# Shaping an antibody against RanBP2

A single tryptophan stands out among the lysines and arginines of this binding site, a patch of strands and loops on the RanBD1 domain of the human E3 SUMO-protein ligase RanBP2. Every structure and every effect on binding described here is predicted by computation rather than measured.

Target sequence: YFEPVVPLPDLVEVSSGEENEQVVFSHRAKLYRYDKDVGQWKERGIGDIKILQNYDNKQVRIVMRRDQVLKLCANHRITPDMTLQNMKGTERVWLWTACDFADGERKVEHLAVRFKLQDVADSFKKIFDEAKTAQEK

Starting antibody Fv: VH: QITLKESGPTLVKPTQTLTLTCTVSGFSLTEYDVNWIRQPPGKALEWLGVIWFLGNTFYNAAFMSRLTITKDNSKNQVVLTMNNMDPVDTATYYCARTMLGLLDKTLDYWGQGTLVTVSS VL: DIQMTQSPSSLSASVGDRVTITCKASQDTEGIVAWYQQKPGKAPKLLIYDDEIRYTGVPDRFSGSGYGTDFTFTISSLQPEDIATYFCQQYSNFVITFGQGTKLEIK

Predicted complex (target, then binder):
């Protein structure tokens, strides 16, 4: 069996790689996931959280790798029904739910991202929403 | 009115087990996490551990071998048990509530504290 | 575990002075920092949470900030009632760690 060939003329395969995607947002952040069993947010990774747009089909996804090990801690599409919600008491944290593939299989995760700076958090929200709208077209 | 109050013995002999009770009012133990913190006289605060609102616990690694935190939601009580007390454990012991901020673990309400002296 | 190194350990200042206290984290884990005031014989009171947000009822003269591993607490104009020991606290991976405290006195 063989993997699908990417639509470009040269034989670039579509993989977990980012070679056919444009980085439309990238900034250092801390990612958390909600652990329902203990009712607590658990730290999931520190690194650059990215919003990537595919050059061909304009699909957008969130990708994040941990600084030290470079292992994925977020990998999922931004879907039209997905929304970022504020965490009460702070405007530097965004919450959302995603079907994430960072662990190599599909899992529904409740995620939070915290930015050190307010203007970075605002930029993430703005670019997330713009990328989502562009995808719908 | 949110309050926390520590109660229990003020004098403990070396090797004995300390048991302190934190009685809370004005909030539910089914919604808030409660922490134990101690402060030796004239020294820094030391976080001992937490019991989360769902009942799971997490302890400071330095104390986890002799520390147990339990609670009774219906009695509004959180109980600290610390085995094998030593004179270096002489401190004021506080219970404190974790503020409801999803990522913060800041302590918005504290009990008045109770001084526990460990001596022969 | 993250160590929080607080400086200075003691400080003497006049009413109206700007007072600055720092905490340094042993590692850059993007930890969340809070600041507490403790008056003699009393429990600590929360002043600042989430690095920079004033808790309800805390006067404007108290502020916090942080960058990398360095976190700063400032009293913009010291008042007589601000005599206390001040502590930073960080949180990371379920662990709470306190700085050793700064004793603030009025000249």
């Amino acid at each position: 069996y063989f993997e699908p060939v990417v639509p470009l003329p040269d034989l670039v395969e579509v993989s977990s790689g980012e070679e056919n995607e444009q980085v439309v947002f990238s900034h250092r952040a801390k990612l958390y996931r909600y652990d329902k069993d203990v009712g607590q947010w658990k730290e999931r990774g520190i690194g650059d959280i990215k919003i990537l747009q595919n050059y061909d089909n304009k699909q957008v996804r969130i990708v994040m790798r941990r600084d030290q090990v470079l292992k994925l801690c977020a990998n999922h599409r931004i879907t039209p029904d997905m929304t970022l919600q504020n965490m009460k008491g702070t405007e530097r944290v965004w919450l959302w739910t995603a079907c994430d593939f960072a662990d190599g299989e599909r899992k529904v995760e409740h995620l939070a991202v915290r930015f050190k700076l307010q203007d970075v958090a605002d930029s993430f929200k703005k670019i997330f929403d713009e990328a989502k709208t562009a995808q719908e077209k | 009115q949110i309050t926390l109050k520590e109660s229990g013995p003020t004098l403990v002999k070396p090797t004995q087990t300390l048991t302190l009770t934190c009685t809370v009012s004005g909030f539910s133990l089914t919604e808030y996490d409660v922490n134990w913190i101690r402060q030796p006289p004239g020294k820094a605060l030391e976080w001992l551990g937490v019991i989360w609102f769902l009942g799971n616990t997490f302890y400071n690694a330095a104390f986890m071998s002799r520390l147990t935190i339990t609670k009774d939601n219906s009695k509004n009580q959180v109980v600290l048990t610390m085995n094998n007390m030593d004179p270096v454990d002489t401190a004021t012991y506080y219970c404190a509530r974790t503020m409801l901020g999803l990522l913060d673990k800041t302590l918005d309400y504290w009990g008045q504290g109770t001084l526990v002296t460990v001596s022969s | 575990d993250i160590q929080m190194t607080q400086s200075p350990s003691s400080l003497s200042a006049s009413v109206g002075d700007r007072v600055t206290i720092t905490c340094k984290a042993s590692q850059d884990t993007e930890g969340i920092v809070a600041w507490y005031q403790q008056k003699p014989g009393k429990a600590p009171k929360l002043l600042i949470y989430d690095d920079e947000i004033r808790y309800t009822g805390v006067p404007d003269r108290f502020s916090g900030s942080g960058y990398g591993t360095d976190f700063t607490f400032t009293i913009s104009s010291l008042q007589p009632e601000d005599i206390a020991t001040y502590f930073c606290q960080q949180y990371s991976n379920f662990v709470i760690t306190f700085g050793q405290g700064t004793k603030l006195e009025i000249k």

Numbering is sequential along each chain. Antibody residues are marked heavy or light, and unmarked residues belong to the target. Each trial mutates the template, the best design so far, and is compared with it.

## Trial 1

What does heavy G101E do in CDR-H3?

Prediction: It comes out behind, so the template stays. The glutamate rests against K88, where glycine has no lasting contact. However, heavy D33 loses its hydrogen bond to Q40, and heavy F53 and heavy L54 leave G39 and V38. Those losses may outweigh the new contact.

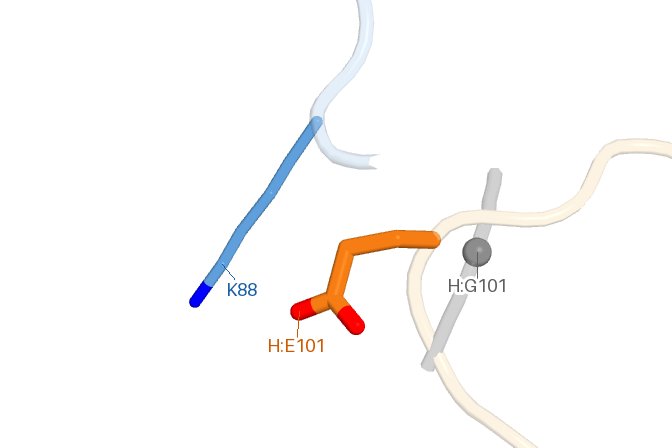
Heavy G101E beside K88, with the old side chain gray, the new one orange and the target blue. Here and below, any dashes link polar atoms that lie close in one sampled model; the text follows the consensus of the predictions, so the two can differ.

## Trial 2

How do heavy D104E and light T29D fare together?

Prediction: They bring a predicted gain, and both enter the template. Aspartate at heavy 104 has no stable partner, while the longer glutamate forms salt bridges with K30 and R114 and both packs against and hydrogen-bonds to Y32. Light D29 keeps the backbone hydrogen bond with K30 and adds a salt bridge to it.

Better pairing with this basic patch plausibly offsets the nearby negative charge of E43 and some lost contacts, including the bridge from light D50 to R114. Neither mutation can be credited alone.

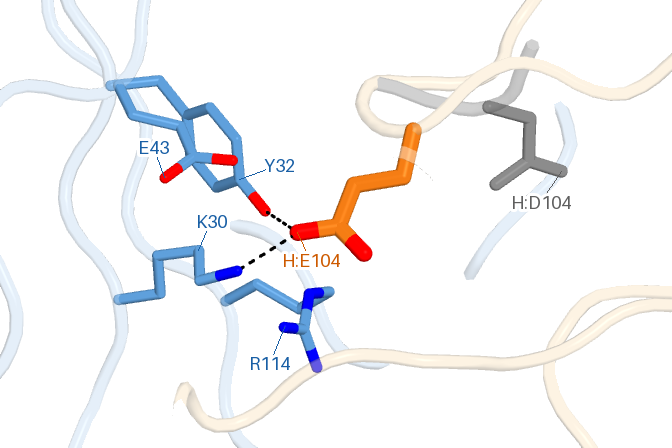
Heavy D104E with target K30, Y32, E43 and R114.

## Trial 3

What follows from light E30M in CDR-L1?

Prediction: It comes out slightly ahead and is carried forward. Methionine gives up the salt bridge with R28 but keeps the packing against R28, K30 and I46 and the backbone hydrogen bond with R114. It also reaches A29 and F115. A broader nonpolar fit seems to repay the lost charge pair.

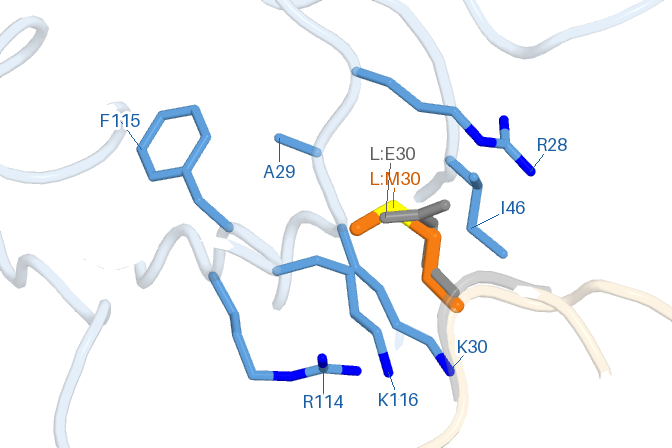
Light E30M among target R28, A29, K30, I46, R114, F115 and K116.

## Trial 4

What if heavy G101E and heavy L102Q accompany light I32T and light I53K?

Prediction: The set is computed to be slightly favorable, and all four join the template. Light K53 lies against T90 and forms a salt bridge with E91, where isoleucine has no lasting contact. Light T32 and heavy E101 turn glancing contacts into packing against R114 and K88, respectively. Heavy Q102, like the leucine, only grazes the target.

Heavy G101E is unfavorable alone on the starting design, so its presence here does not show that it helps.

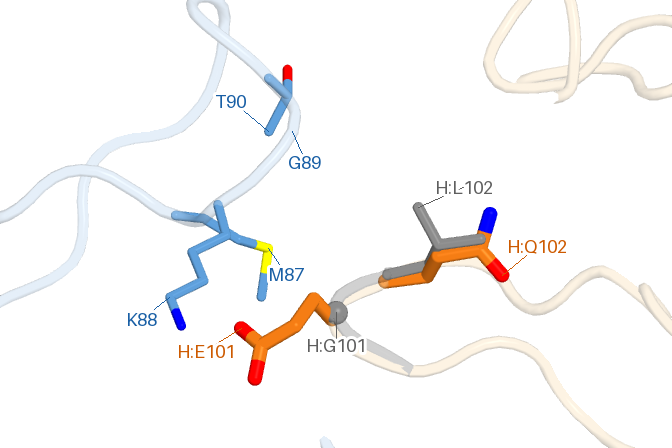
Heavy G101E and heavy L102Q near target M87, K88, G89 and T90.

## Trial 5

What comes of heavy D33Y, heavy L54H, light D28E and light N93R?

Prediction: A large predicted loss follows, and none is kept. Heavy Y33 trades the hydrogen bond to Q40 for packing there and a bond to the G39 backbone. Heavy H54 leaves V38, and light R93 loses the backbone hydrogen bond with E43. Light E28 gains a salt bridge with R28.

Heavy W52 also slips from Q40 and heavy N56 from V38, suggesting that a disturbed fit along this stretch costs more than new salt bridges return.

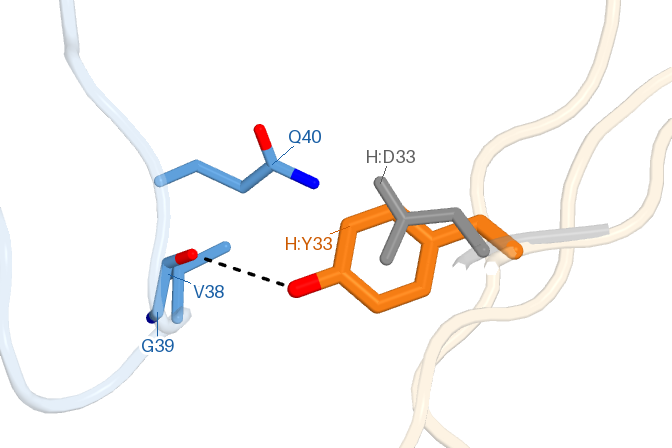
Heavy D33Y beside target V38, G39 and Q40.

## Trial 6

How does the design respond to heavy F53Y, heavy N56D, heavy E101N and light D29N?

Prediction: It comes out about level, and the template stands. Heavy Y53 adds a hydrogen bond to Y34, while heavy D56 and heavy N101 preserve the packing against V38 and K88. Light N29 keeps its backbone bond with K30, shedding both the salt bridge and the like-charge approach to E43. These changes may roughly cancel.

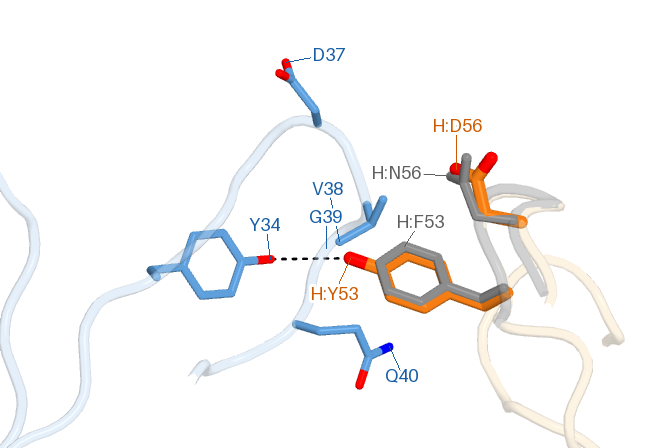
Heavy F53Y and heavy N56D with target Y34 and D37 through Q40.

## Trial 7

What about heavy F53Y, heavy N56G, heavy E104L and light D29N?

Prediction: This set probably comes out behind and is not adopted. Leucine at heavy 104 loses the glutamate's contacts with K30 and Y32, and light N29 drops the other salt bridge to K30. Heavy G56 has no side chain to lay against V38, and heavy Y53 now only brushes the target. Removing both acidic partners of K30 is one plausible cost.

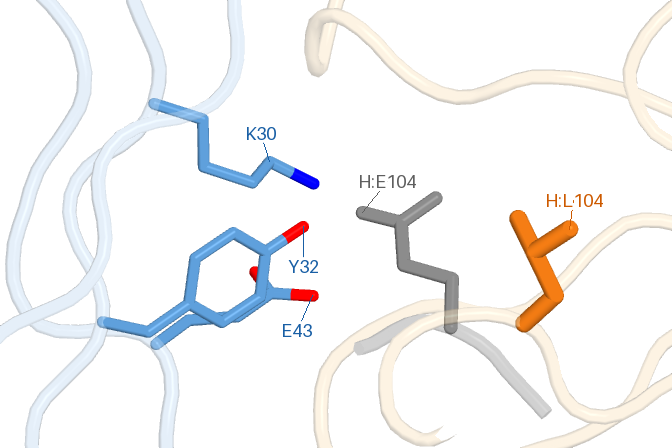
Heavy E104L with target K30, Y32 and E43.

## Trial 8

Where do heavy F53G, heavy N56G, heavy L100I and light S92L lead?

Prediction: They lead to a slight predicted loss, leaving the template unchanged. The glycines remove packing against G39 and V38, although heavy L54 shifts from V38 to G39. Heavy 100 has no stable contact before or after, and light 92 stays marginal. Thinner CDR-H2 packing may explain the small decline.

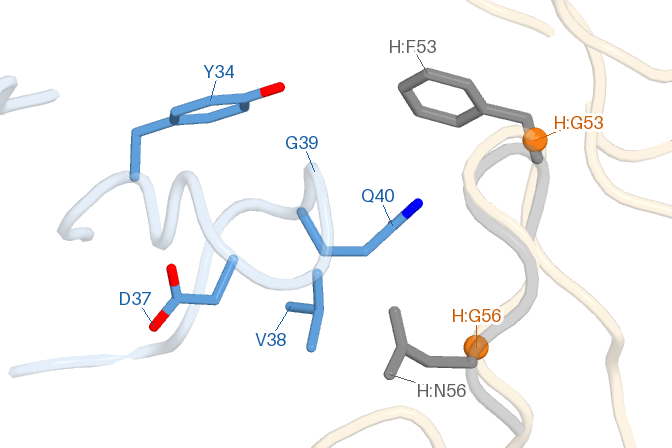
Heavy F53G and heavy N56G near target Y34 and D37 through Q40.

## Trial 9

What is the effect of light S92N in CDR-L3?

Prediction: It is computed to be about neutral and is not kept. Asparagine hydrogen-bonds to E43, which serine only skims, but light D51 loses its salt bridge with R92. An added hydrogen bond need not improve the interface as a whole.

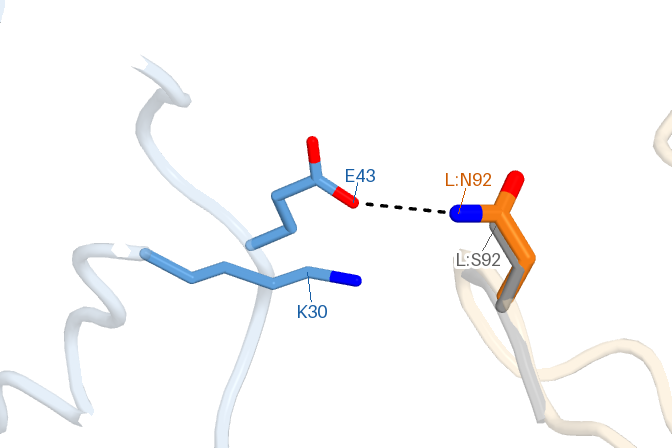
Light S92N beside target K30 and E43.

## Trial 10

How does light D28W compare with the template?

Prediction: The two come out roughly even, so the aspartate stays. Tryptophan turns a faint contact with R28 into packing and a backbone hydrogen bond. Meanwhile, light M30 loses its backbone bond with R114, so the loop appears to exchange one hold for another.

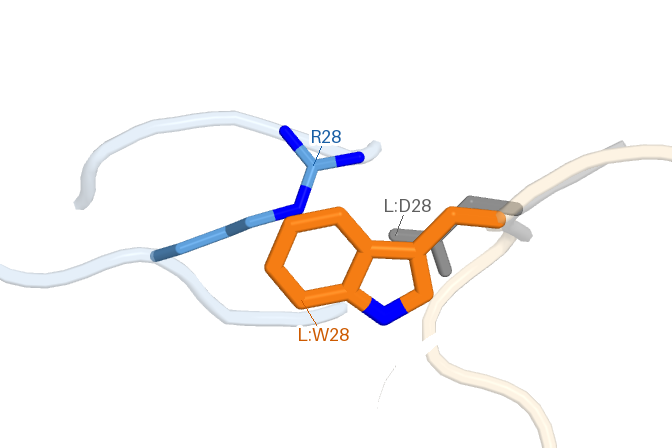
Light D28W next to target R28.

## Trial 11

What happens with heavy E101Y, heavy E104F, light D28E and light G31D?

Prediction: The combination is computed to be unfavorable and is set aside. Heavy F104 lies against T90, V93 and R114, abandoning K30 and Y32. Heavy Y101 spreads from K88 onto M87 and G89, and light E28 pairs with R28. Light D31 bridges to K30 but sits near E43, while light D29 loses its own bridge to K30. The extra packing apparently fails to replace the original polar network.

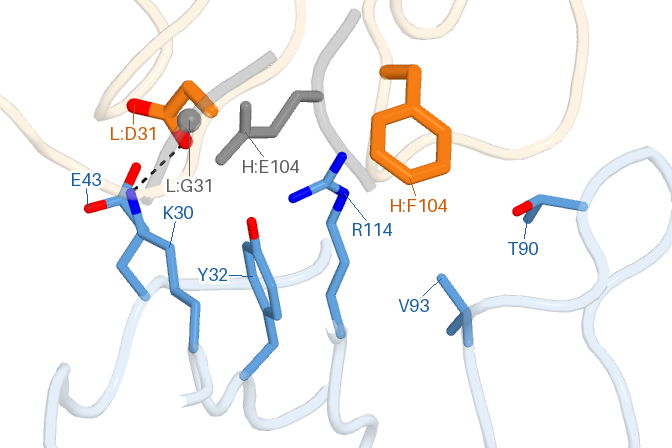
Heavy E104F and light G31D with target K30, Y32, E43, T90, V93 and R114.

## Trial 12

What results from pairing heavy E104F with light M30D?

Prediction: The pair falls behind in the prediction, and the template holds. Heavy F104 again gives up K30 and Y32, this time resting against T90, and light D29 again loses its salt bridge. Light D30 pairs with R28 but lacks methionine's contacts with A29 and I46. Either mutation could contribute to the loss.

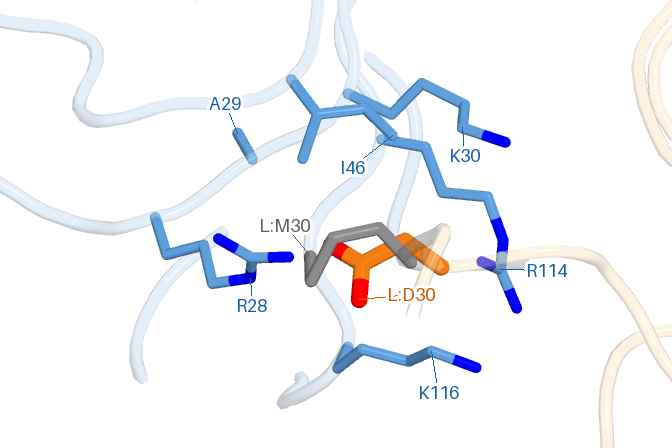
Light M30D among target R28, A29, K30, I46, R114 and K116.

## Trial 13

What do heavy E101Y and light D29I change?

Prediction: The computed outcome is about the same, and neither is kept. Tyrosine leans on K88 as glutamate does. Isoleucine retains the backbone hydrogen bond with K30 and loses the salt bridge, but also removes a negative charge near E43. That relief may balance the lost attraction.

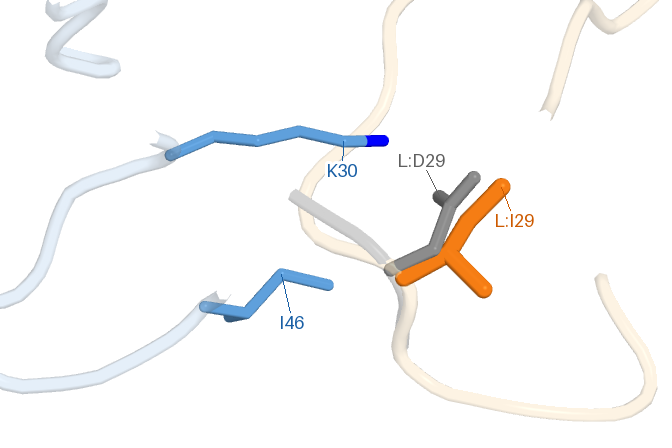
Light D29I near target K30 and I46.

## Trial 14

How does heavy L103I fare in CDR-H3?

Prediction: It comes out about level, and leucine remains. Isoleucine sits against the same Y32, W41, M87 and V93, missing only A112, while heavy E101 gains a salt bridge with K88. This hydrophobic patch seems to accept either branched shape.

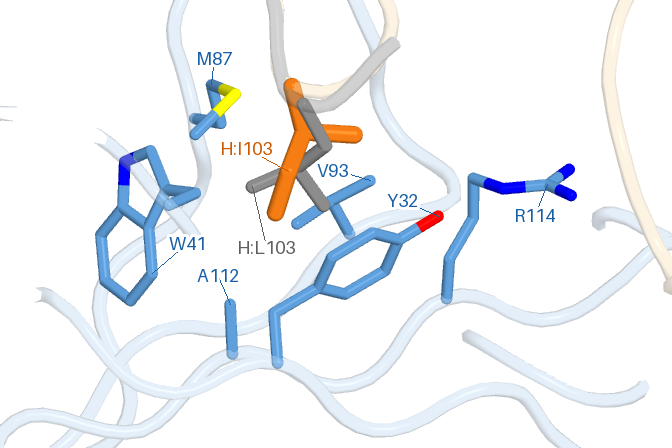
Heavy L103I with target Y32, W41, M87, V93, A112 and R114.

## Trial 15

What does heavy F53Y do on its own?

Prediction: There is no clear predicted gain or loss, so the template is retained. The ring still rests on G39, and the new hydroxyl hydrogen-bonds to Y34. Such a bond may do little more than replace bonds to water, and light D51 also loses its bridge to R92.

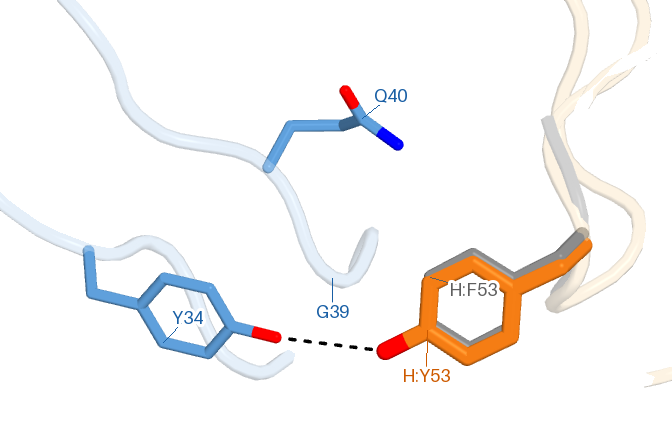
Heavy F53Y beside target Y34, G39 and Q40.

## Trial 16

What is the outcome of heavy W52F with light F94G?

Prediction: The pair brings a predicted loss and is not carried forward. The smaller ring at heavy 52 keeps Q40 but loses V38, and glycine at light 94 gives up the packing against Q40 and K42. Reduced aromatic coverage is a likely cause, though the share of each mutation is unknown.

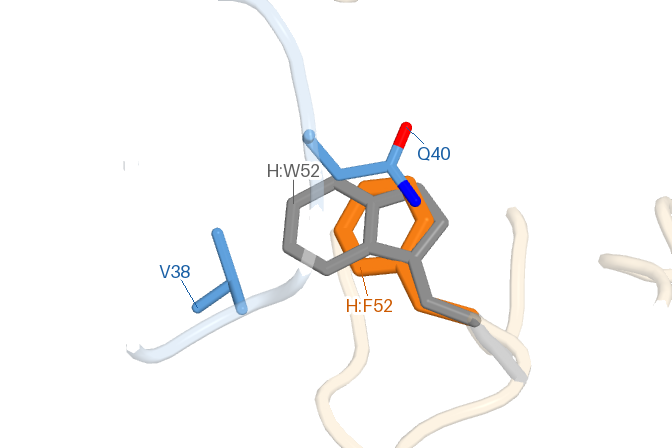
Heavy W52F with target V38 and Q40.

## Which design is best overall?

The template from trial 4 is the best, far ahead of the start in the prediction and with a confidently modelled interface. It carries heavy G101E, heavy L102Q, heavy D104E, light T29D, light E30M, light I32T and light I53K.

Final antibody Fv: VH: QITLKESGPTLVKPTQTLTLTCTVSGFSLTEYDVNWIRQPPGKALEWLGVIWFLGNTFYNAAFMSRLTITKDNSKNQVVLTMNNMDPVDTATYYCARTMLEQLEKTLDYWGQGTLVTVSS VL: DIQMTQSPSSLSASVGDRVTITCKASQDDMGTVAWYQQKPGKAPKLLIYDDEKRYTGVPDRFSGSGYGTDFTFTISSLQPEDIATYFCQQYSNFVITFGQGTKLEIK

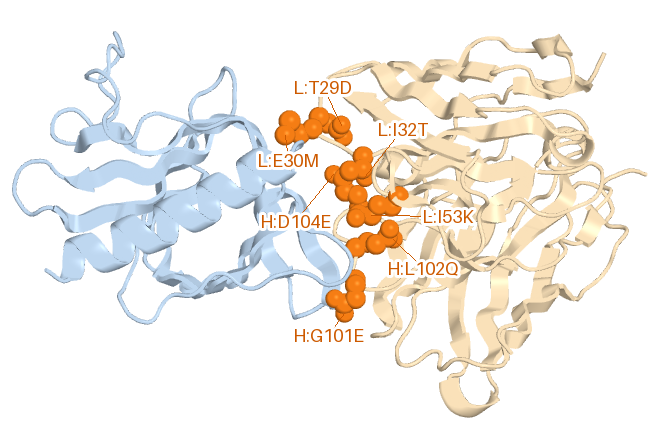
The whole final complex, with the target pale blue, the antibody pale orange and side chains that differ from the start as orange spheres.

## What does this target want from a binder?

The predictions favor acidic side chains that reach the site's basic residues. Heavy E104 links K30 and Y32, light D50 pairs with R92, and light D51 with R92 and K116. Light 29 is more permissive, since its backbone bond with K30 survives with uncharged side chains. Local surroundings matter: light K53 meets the acidic E91, and methionine is slightly preferred to glutamate at light 30, beside A29 and I46.

They also favor keeping the nonpolar contacts. Leucine or isoleucine at heavy 103 fills the patch around W41, while the rings of heavy W52 and light F94 cover V38, Q40 and K42. Heavy D33 and light N93 add hydrogen bonds with Q40 and E43.

The changes to avoid, all judged in combinations, are hydrophobic replacements at heavy 104, smaller side chains facing V38 through K42, and above all the set that places tyrosine at heavy 33 and arginine at light 93. Extra hydrogen bonds from heavy 53, light 28 or light 92 bring no clear predicted gain.